The target is a thioesterase from Actinomycetota, or possibly one domain of it: MIETASVTHVVTADDTALALGSGDLEVLATPRVLAWIEEATCAALDLQPGQTSVGTRVDLEHLAASPVGAEVTATATVLLTDGRLVRFQVVAQDASGTLLASGEVRRVVVDRERFLSRITPVGD

The starting binder is a 122-residue nanobody: QVQLVESGGGVVQPGRSLRLSCAASGFTFDNRVLGWYRQAPGKQRELVASIITNIDLTNYADSVKGRFTISRDNSKNTMYLQMNSLKPEDTAVYYCATFPILRGRGRSYGHWGQGTQVTVSS

The predicted pose of the binder on its target:
């Protein structure tokens, strides 16, 4: 079954380029838009117990600035599943439905414990 | 009570065109993801084209870019897939589907049509 999911957030001072260090303006940061988009991609997945997903590719155009207080909805729609790889069409819109960002995200579905076991802990 | 009914499928020669229609009832197209999907024998169903209705943002599978166009007519509560330069590999059952866009964190179940067969052969 092909799935879509959305998440909605209101921009706070902590979400700005200034706050995140990705720029010097008090407007919604591109990395924060991506985080909300990835939240939607996670919500769109039907994972089995013990599975998770990891992002592997992002192609994103951030098209409009959003001030603190703006309501932003990120939507992810599954385009294609190819084995463990899932491709999403993604978009972010403001409260009026104006396009703020669009693009494609790829995630890979993995076994949680196996994935974590391959990561070397810092300080070992 | 949401219903989607596809029409316009058929048998055509390579290089020809078809236009599929998807008539909707029980909802309006406001703030939705609308899509055309296809399934060939022995293959998984795949997205062919989609549109986010309040901004008319479209997306296409790589295999159909430049050949297929999704569109809609809100006055007829109908969406369309114009399929130009058809190839044998476009042979499939074509489905329309719709998904609401939700406020807050959430998912929606899709509503699907019954499908219409498109066959491209000499």
């Amino acid at each position: 079954m092909i799935e879509t999911a959305s998440v909605t957030h209101v921009v706070t001072a902590d979400d700005t380029a200034l706050a995140l260090g990705s720029g010097d303006l008090e407007v919604l940061a591109t990395p924060r838009v991506l985080a909300w988009i990835e939240e939607a991609t996670c919500a769109a997945l039907d994972l089995q117990p013990g599975q998770t997903s990891v992002g592997t590719r992002v192609d994103l155009e951030h098209l409009a600035a959003s001030p603190v207080g703006a309501e932003v909805t990120a939507t992810a729609t599954v385009l294609l599943t190819d084995g463990r790889l899932v491709r999403f069409q993604v978009v972010a819109q403001d409260a009026s439905g104006t396009l703020l960002a669009s693009g494609e995200v790829r995630r890979v579905v993995v076994d949680r414990e196996r994935f974590l076991s391959r990561i070397t802990p810092v300080g070992d | 009570q949401v219903q989607l009914v596809e029409s316009g499928g058929g048998v055509v020669q390579p290089g020809r065109s078809l236009r599929l229609s998807c008539a909707a009832s029980g909802f309006t197209f406001d703030n939705r993801v609308l899509g055309w999907y296809r399934q060939a024998p022995g293959k998984q169903r795949e997205l062919v084209a989609s549109i986010i209705t309040n901004i008319d943002l479209t997306n296409y599978a790589d295999s159909v870019k430049g050949r297929f166009t999704i569109s809609r007519d809100n006055s007829k509560n109908t969406m369309y897939l114009q399929m130009n330069s058809l190839k044998p590999e476009d042979t499939a059952v074509y489905y329309c589907a719709t998904f609401p866009i939700l406020r807050g964190r959430g998912r929606s179940y899709g509503h699907w049509g019954q499908g219409t067969q498109v066959t491209v052969s000499s």

The site is mostly beta sheet. The nanobody's CDR3 pairs backbone to backbone with the target's first strand at Thr4 and Ser6, while its arginines reach the target's Glu39, Asp46 and Glu71. Across the sheet, the target's Thr75, Leu79, Gln89 and Val91, with Leu99 in a nearby loop, meet side chains from CDR3, CDR2 and the framework. Numbering is sequential along each chain and follows no antibody scheme.

Every structure and every shift in binding here is a prediction, not a measurement. Each mutant is made from the baseline, the best design so far, and compared with it.

## Mutant 1: Arg105Thr

Arg105 in CDR3 rests against the target's Val7 and forms a salt bridge with its Glu39. The Arg105Thr mutant is predicted to bind more tightly than the starting design, and becomes the baseline.

Threonine keeps the Val7 contact and trades the salt bridge for hydrogen bonds with the target's Thr8. A short, beta-branched residue favors an extended backbone, which probably suits a position alongside a strand.

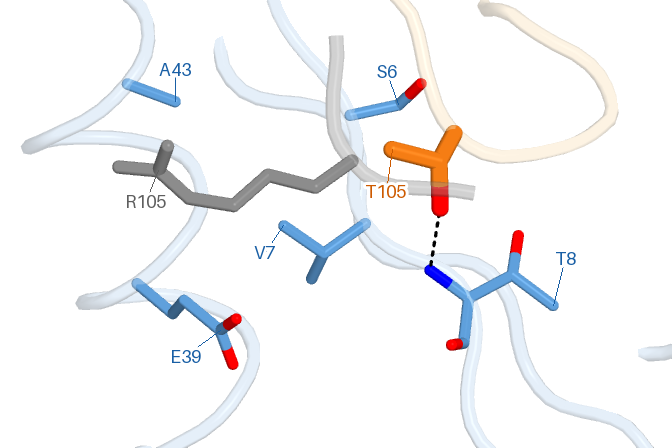
Arg105Thr, with the old side chain in gray, the new one in orange, and target residues including Val7, Thr8 and Glu39 in blue. Throughout, dashed lines are the polar contacts of just the one model drawn; the discussion ignores those that don't recur across predictions.

## Mutant 2: Phe99Trp

Phe99 in CDR3 lies against the target's Glu3 and Thr77. With Phe99Trp in place, predicted binding falls, and the baseline stands.

The larger ring touches Glu3 and Thr4 but leaves Thr77, and the binder's Tyr37 loses its hold on the target's Leu79. In this loop, fitting the indole seems to disturb contacts elsewhere.

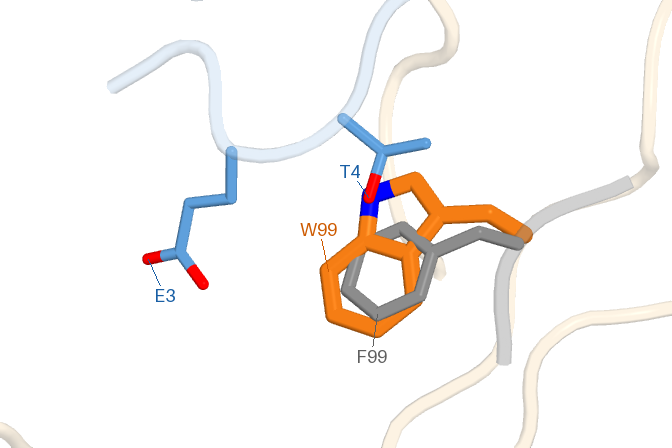
Phe99Trp beside the target's Glu3 and Thr4, with the old binder laid onto the new pose.

## Mutant 3: Ser108Gly

Ser108 in CDR3 pairs through its backbone with the target's Glu3 and Thr4. Relative to the baseline, Ser108Gly makes the modelled interaction weaker, so serine stays.

Glycine makes the same hydrogen bonds, so the contacts do not explain the loss. Its extra flexibility may be a cost that nothing in this loop repays.

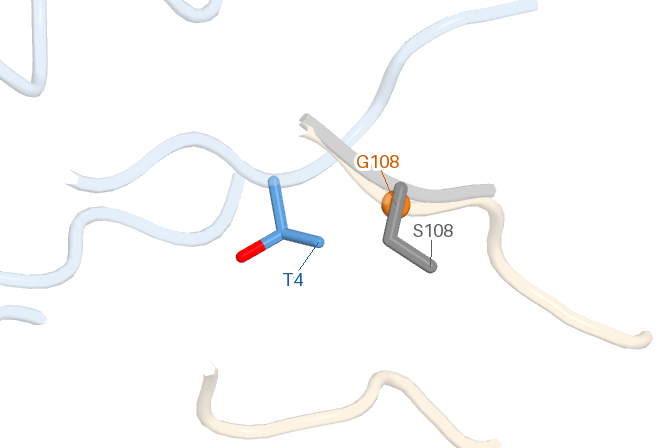
Ser108Gly beside the target's Thr4.

## Mutant 4: Ser108Arg

The same serine, paired with the target's Glu3 and Thr4, now becomes a long, charged residue. Prediction places Ser108Arg below the baseline, and it is set aside.

The mutant cannot be placed on the target with confidence, leaving no contacts to interpret. There may be little room for a large side chain where the two backbones meet.

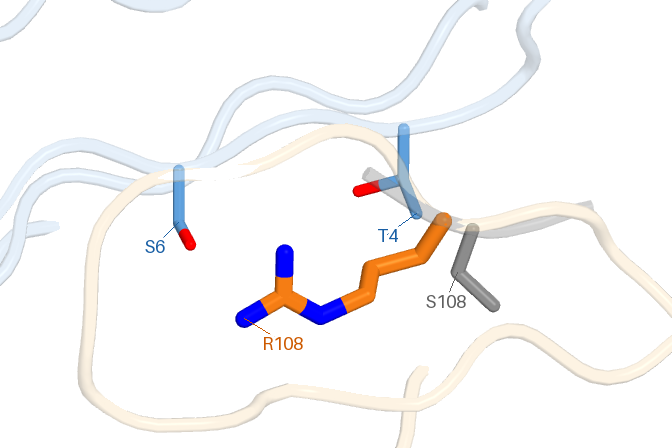
Ser108Arg with the target's Thr4 and Ser6.

## Mutant 5: Val33Leu + Phe99His

Val33 in CDR1 only grazes the target's Thr77, Leu79 and Gln89, while the binder's Phe99 lies against Glu3 and Thr77. Val33Leu + Phe99His gives a predicted loss of affinity, and neither change is kept.

Leucine settles against Thr77, and histidine hydrogen-bonds to Glu3 and touches Thr4. However, the binder's Asn31 loses its bond to the target's Gln93, and its Tyr37 again leaves Leu79. These losses may outweigh the gains, though the two changes cannot be judged separately.

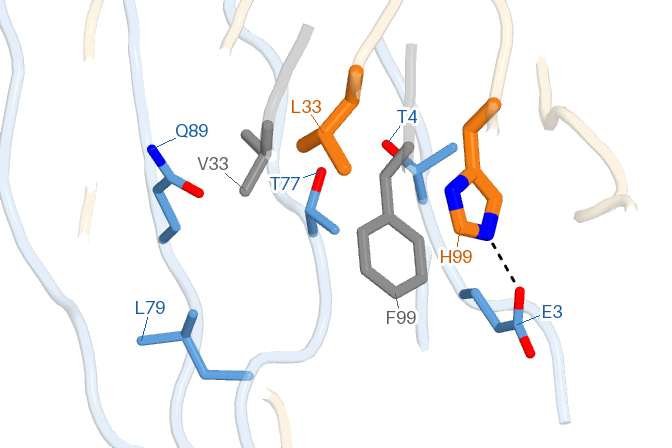
Val33Leu + Phe99His among the target's Glu3, Thr4, Thr77, Leu79 and Gln89.

## Mutant 6: Ile101Tyr

Ile101 in CDR3 sits on the target's Thr75 and Val91, on the face of the sheet. The Ile101Tyr mutant is expected to bind far less tightly than the baseline, so isoleucine stays.

No reliable bound arrangement emerges. The likely reading is that this patch suits a compact hydrophobic side chain and cannot accommodate a long ring with a polar tip.

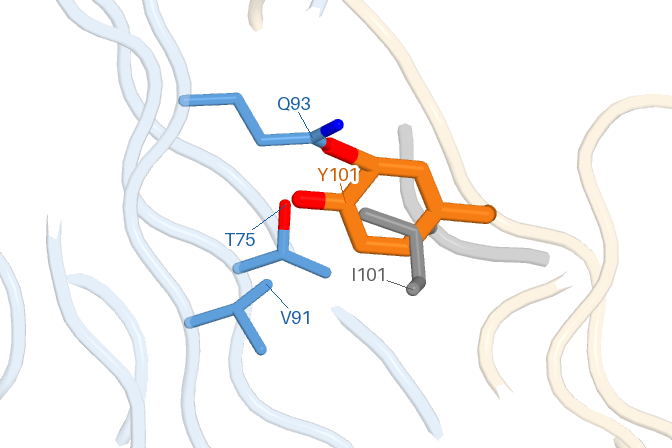
Ile101Tyr with the target's Thr75, Val91 and Gln93.

## Mutant 7: Ile55Tyr

Ile55 in CDR2 makes a hydrophobic contact with the target's Leu99. With Ile55Tyr in place, computed binding rises, and the change joins the baseline.

Tyrosine still touches Leu99, also lies against the target's Gln93, and hydrogen-bonds to both Gln93 and the backbone of Gly97. Here the isoleucine-to-tyrosine swap apparently finds both a surface for the ring and partners for the hydroxyl.

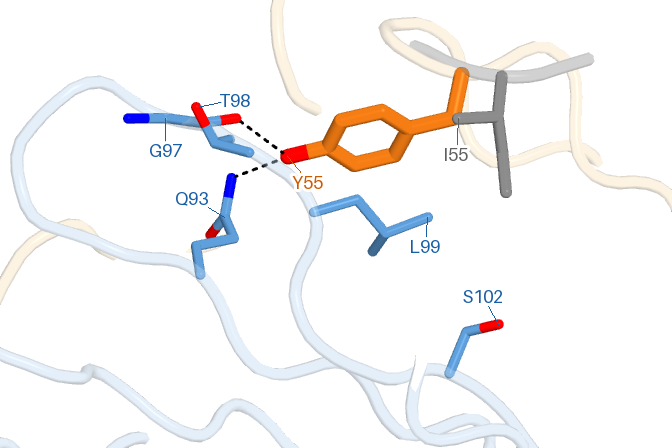
Ile55Tyr with the target's Gln93, Gly97 and Leu99.

## Mutant 8: Tyr109Pro + Gly110Ser

In CDR3, Tyr109 covers the target's Met1 and Ile2, and the backbone of Gly110 bonds to its Glu3. Relative to the baseline, Tyr109Pro + Gly110Ser weakens the predicted interaction, and the pair is dropped.

Neither new residue holds a lasting contact with the target. Proline removes the aromatic ring and constrains the backbone, while serine may resist a conformation open to glycine. Either could contribute.

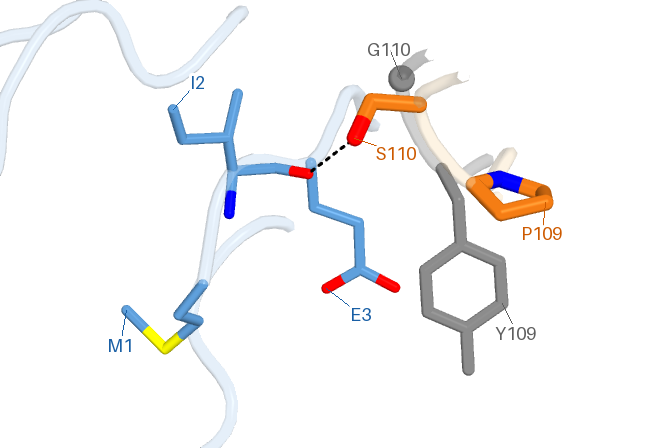
Tyr109Pro + Gly110Ser near the target's Met1, Ile2 and Glu3.

## Mutant 9: Tyr55Ala

The binder's Tyr55, which engages the target's Gln93, Gly97 and Leu99, is cut back to a methyl group. The calculation puts Tyr55Ala below the baseline, so tyrosine stays.

Alanine scarcely reaches Leu99, and the hydrogen bonds are gone. This supports the idea that the ring and its hydroxyl account for tyrosine's advantage.

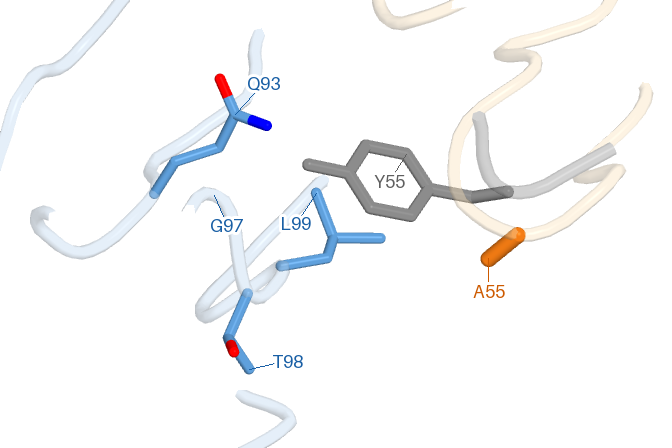
Tyr55Ala with the target's Gln93, Gly97 and Leu99.

## Mutant 10: Tyr55His + Arg107Ser

Tyr55, bonded to the target's Gln93 and Gly97, changes together with Arg107 in CDR3. That arginine touches the target's Ile2, bonds to the backbone of Ala43 and forms a salt bridge with Asp46. Tyr55His + Arg107Ser brings a loss in predicted affinity, and the baseline stands.

Histidine retains only the contact with the target's Leu99, and serine touches its Ala5 in place of arginine's partners. Both side chains are probably too short for the earlier bonds, but their shares of the loss are unknown.

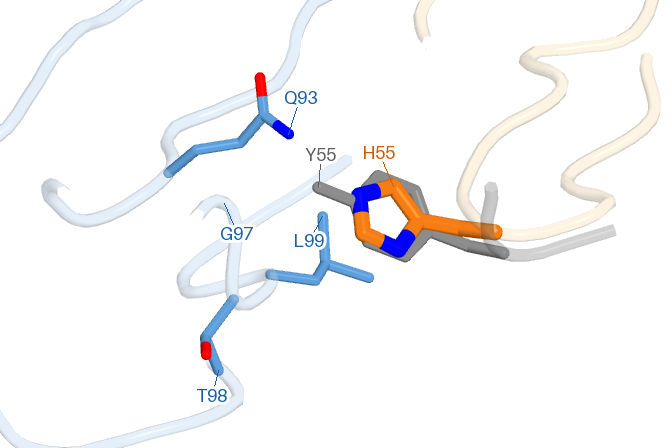
Tyr55His with the target's Gln93, Gly97 and Leu99.

## Mutant 11: Phe99Trp + Ser108Gly

Two CDR3 changes already tried singly now come together. Phe99 lies against the target's Glu3 and Thr77, and Ser108 pairs with its Glu3 and Thr4. The Phe99Trp + Ser108Gly mutant is predicted to bind more tightly than the baseline, and both changes are carried forward.

Tryptophan now keeps the Thr77 contact and hydrogen-bonds to Glu3, although the binder's Trp112 loses its own bond to Glu3. Glycine preserves the backbone pairing and may supply the room or flexibility that the indole needs. Each change loses alone, so their effects are not additive.

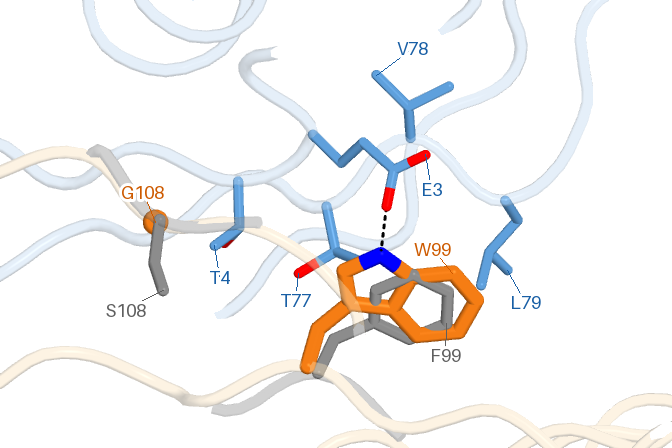
Phe99Trp + Ser108Gly with the target's Glu3, Thr4 and Thr77.

## Mutant 12: Ile52Val + Gly104Trp

Ile52 in CDR2 touches the target's Gln89, and the backbone of Gly104 in CDR3 bonds to its Ser6. With Ile52Val + Gly104Trp in place, modelled binding rises, and this mutant becomes the baseline.

Valine keeps the Gln89 contact, tryptophan only brushes the target's Ser6, Thr8 and Thr73, and some nearby backbone hydrogen bonds disappear. The contacts do not explain the gain, and neither change can be credited alone.

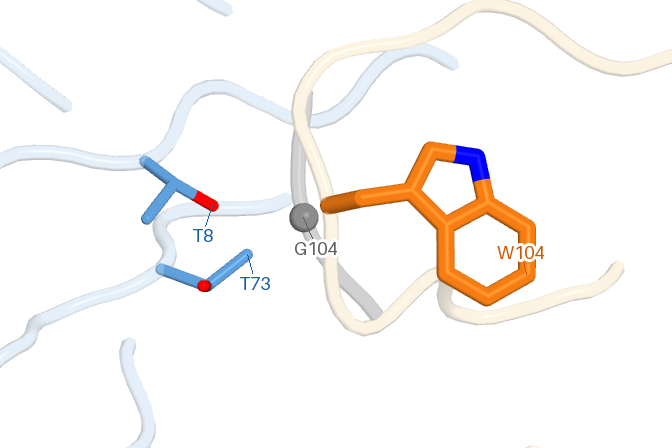
Gly104Trp near the target's Thr8 and Thr73.

## Mutant 13: Tyr55Asn + Tyr109Glu

Two binder tyrosines become smaller polar residues. Tyr55 engages the target's Gln93, Gly97 and Leu99, and Tyr109 covers its Met1 and Ile2. Relative to the baseline, Tyr55Asn + Tyr109Glu makes the computed interaction weaker, and both tyrosines stay.

Asparagine touches Leu99 and bonds to the target's Ser102 but gives up Gln93 and Gly97. Glutamate leaves Met1 and Ile2 and just skims the target's Glu3, a like charge. Lost aromatic packing at either position is a plausible cause.

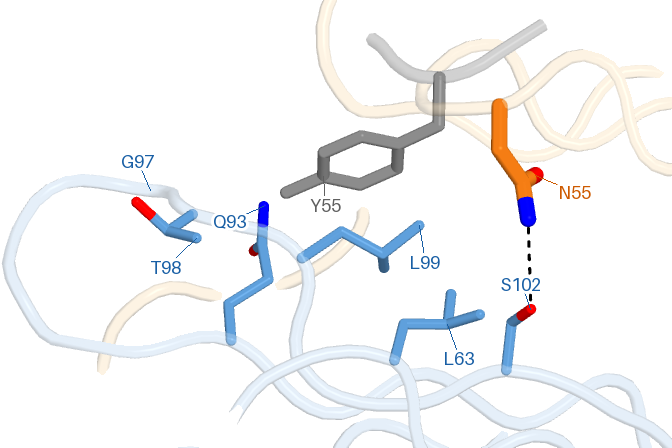
Tyr55Asn with the target's Gln93, Gly97, Leu99 and Ser102.

## Mutant 14: Ile101Gln + Gly108Trp

In CDR3, Ile101 sits on the target's Thr75 and Val91, and Gly108 pairs with its Glu3 and Thr4. Prediction places Ile101Gln + Gly108Trp far below the baseline, and the pair is discarded.

Glutamine keeps Thr75 and bonds to the target's Gln93 but loses Val91. Tryptophan leans on Thr4 and still pairs with it, but no longer with Glu3. Lost hydrophobic contact and crowding at the strand may both matter, in line with the earlier single changes at these positions.

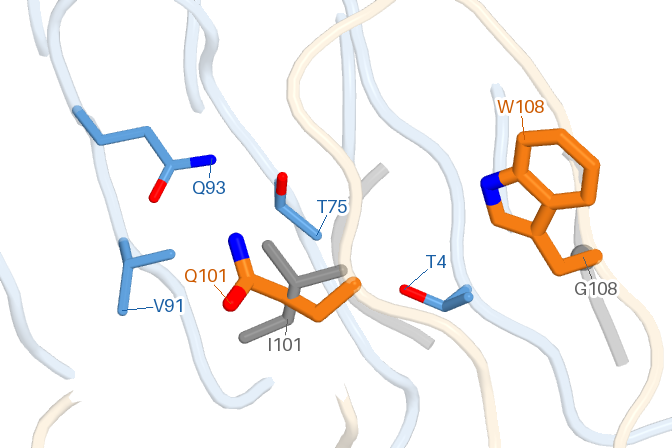
Ile101Gln + Gly108Trp with the target's Thr4, Thr75, Val91 and Gln93.

## Mutant 15: Arg103Tyr + Arg107Lys

Both of these CDR3 arginines bond to the target's backbone, Arg103 at Ala95 and Arg107 at Ala43, and Arg107 also touches its Ile2. Arg103Tyr + Arg107Lys gives a large predicted loss of affinity, so the arginines stay.

Tyrosine lies against the target's Gln93 and Gly97 and bonds through its own backbone to Thr73, while lysine keeps only Ile2. The bonds to Ala95 and Ala43 are both lost. Arginine's reach and hydrogen-bonding head probably matter at one position or both.

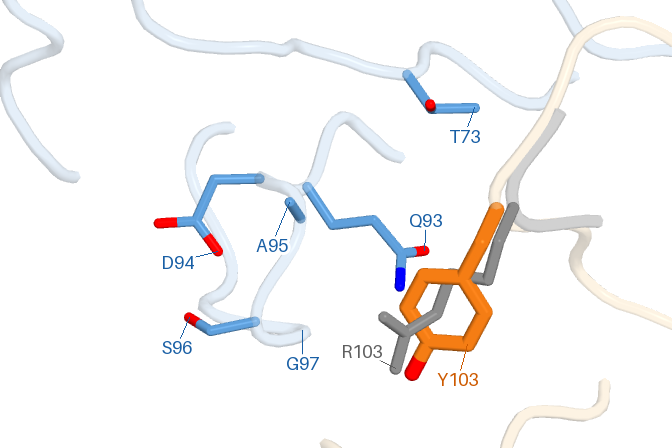
Arg103Tyr with the target's Thr73, Gln93, Ala95 and Gly97.

## Mutant 16: Trp104Gln

Trp104 in CDR3 makes only glancing contact with the target's Ser6, Thr8 and Thr73. The Trp104Gln mutant is expected to bind about as well as the baseline, which stays unchanged.

Glutamine brushes the same residues just as lightly. The gain from Ile52Val + Gly104Trp therefore seems not to require the indole ring.

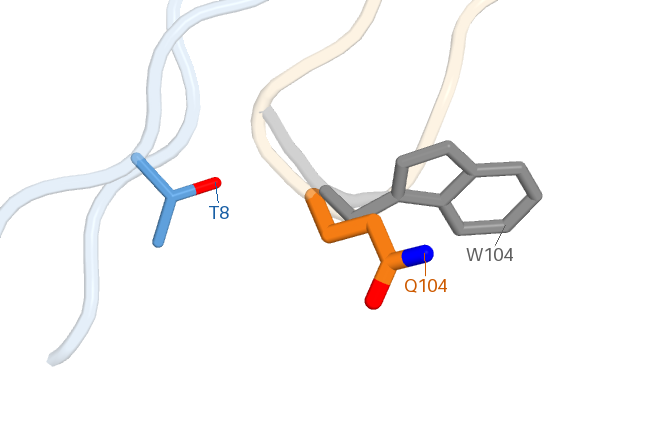
Trp104Gln near the target's Thr8.

## The resulting design

The best design is mutant 12, which carries Ile52Val + Ile55Tyr + Phe99Trp + Gly104Trp + Arg105Thr + Ser108Gly. It is predicted to bind far better than the start, and its interface is modelled with confidence.

Its sequence is: QVQLVESGGGVVQPGRSLRLSCAASGFTFDNRVLGWYRQAPGKQRELVASIVTNYDLTNYADSVKGRFTISRDNSKNTMYLQMNSLKPEDTAVYYCATWPILRWTGRGYGHWGQGTQVTVSS

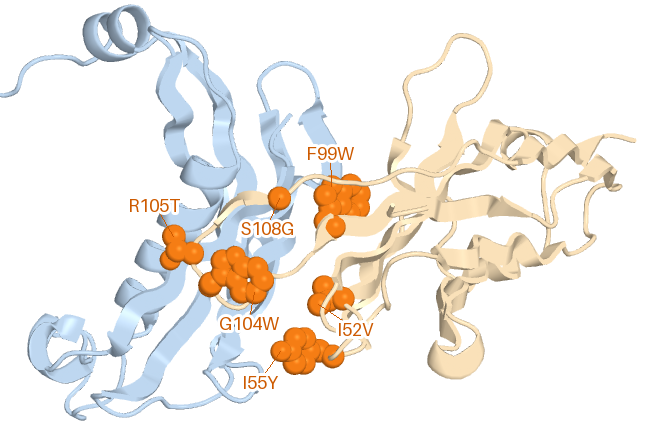
The whole final complex, with the target in pale blue, the binder in pale orange, and the side chains that differ from the start as orange spheres.

## What this target wants

The predictions favor a CDR3 that runs along the target's first strand, pairing through Gly106 and Gly108, with threonine at 105 beside the target's Val7 and Thr8. Tryptophan at binder position 99, against the target's Glu3 and Thr77, is favored together with glycine at 108, though neither helps alone. Across the sheet, the predictions favor a compact hydrophobic residue at binder position 101, on the target's Thr75 and Val91, and a tyrosine at 55 that reaches its Gln93, Gly97 and Leu99.

On the weaker evidence of paired changes, they also favor keeping the binder's Arg103, Arg107, Tyr109 and Gly110. Valine serves at 52, and 104 accepts tryptophan or glutamine about equally. The changes to avoid, by these predictions, are a large side chain at 108, a bulky or polar one at 101, and a smaller one in place of Tyr55.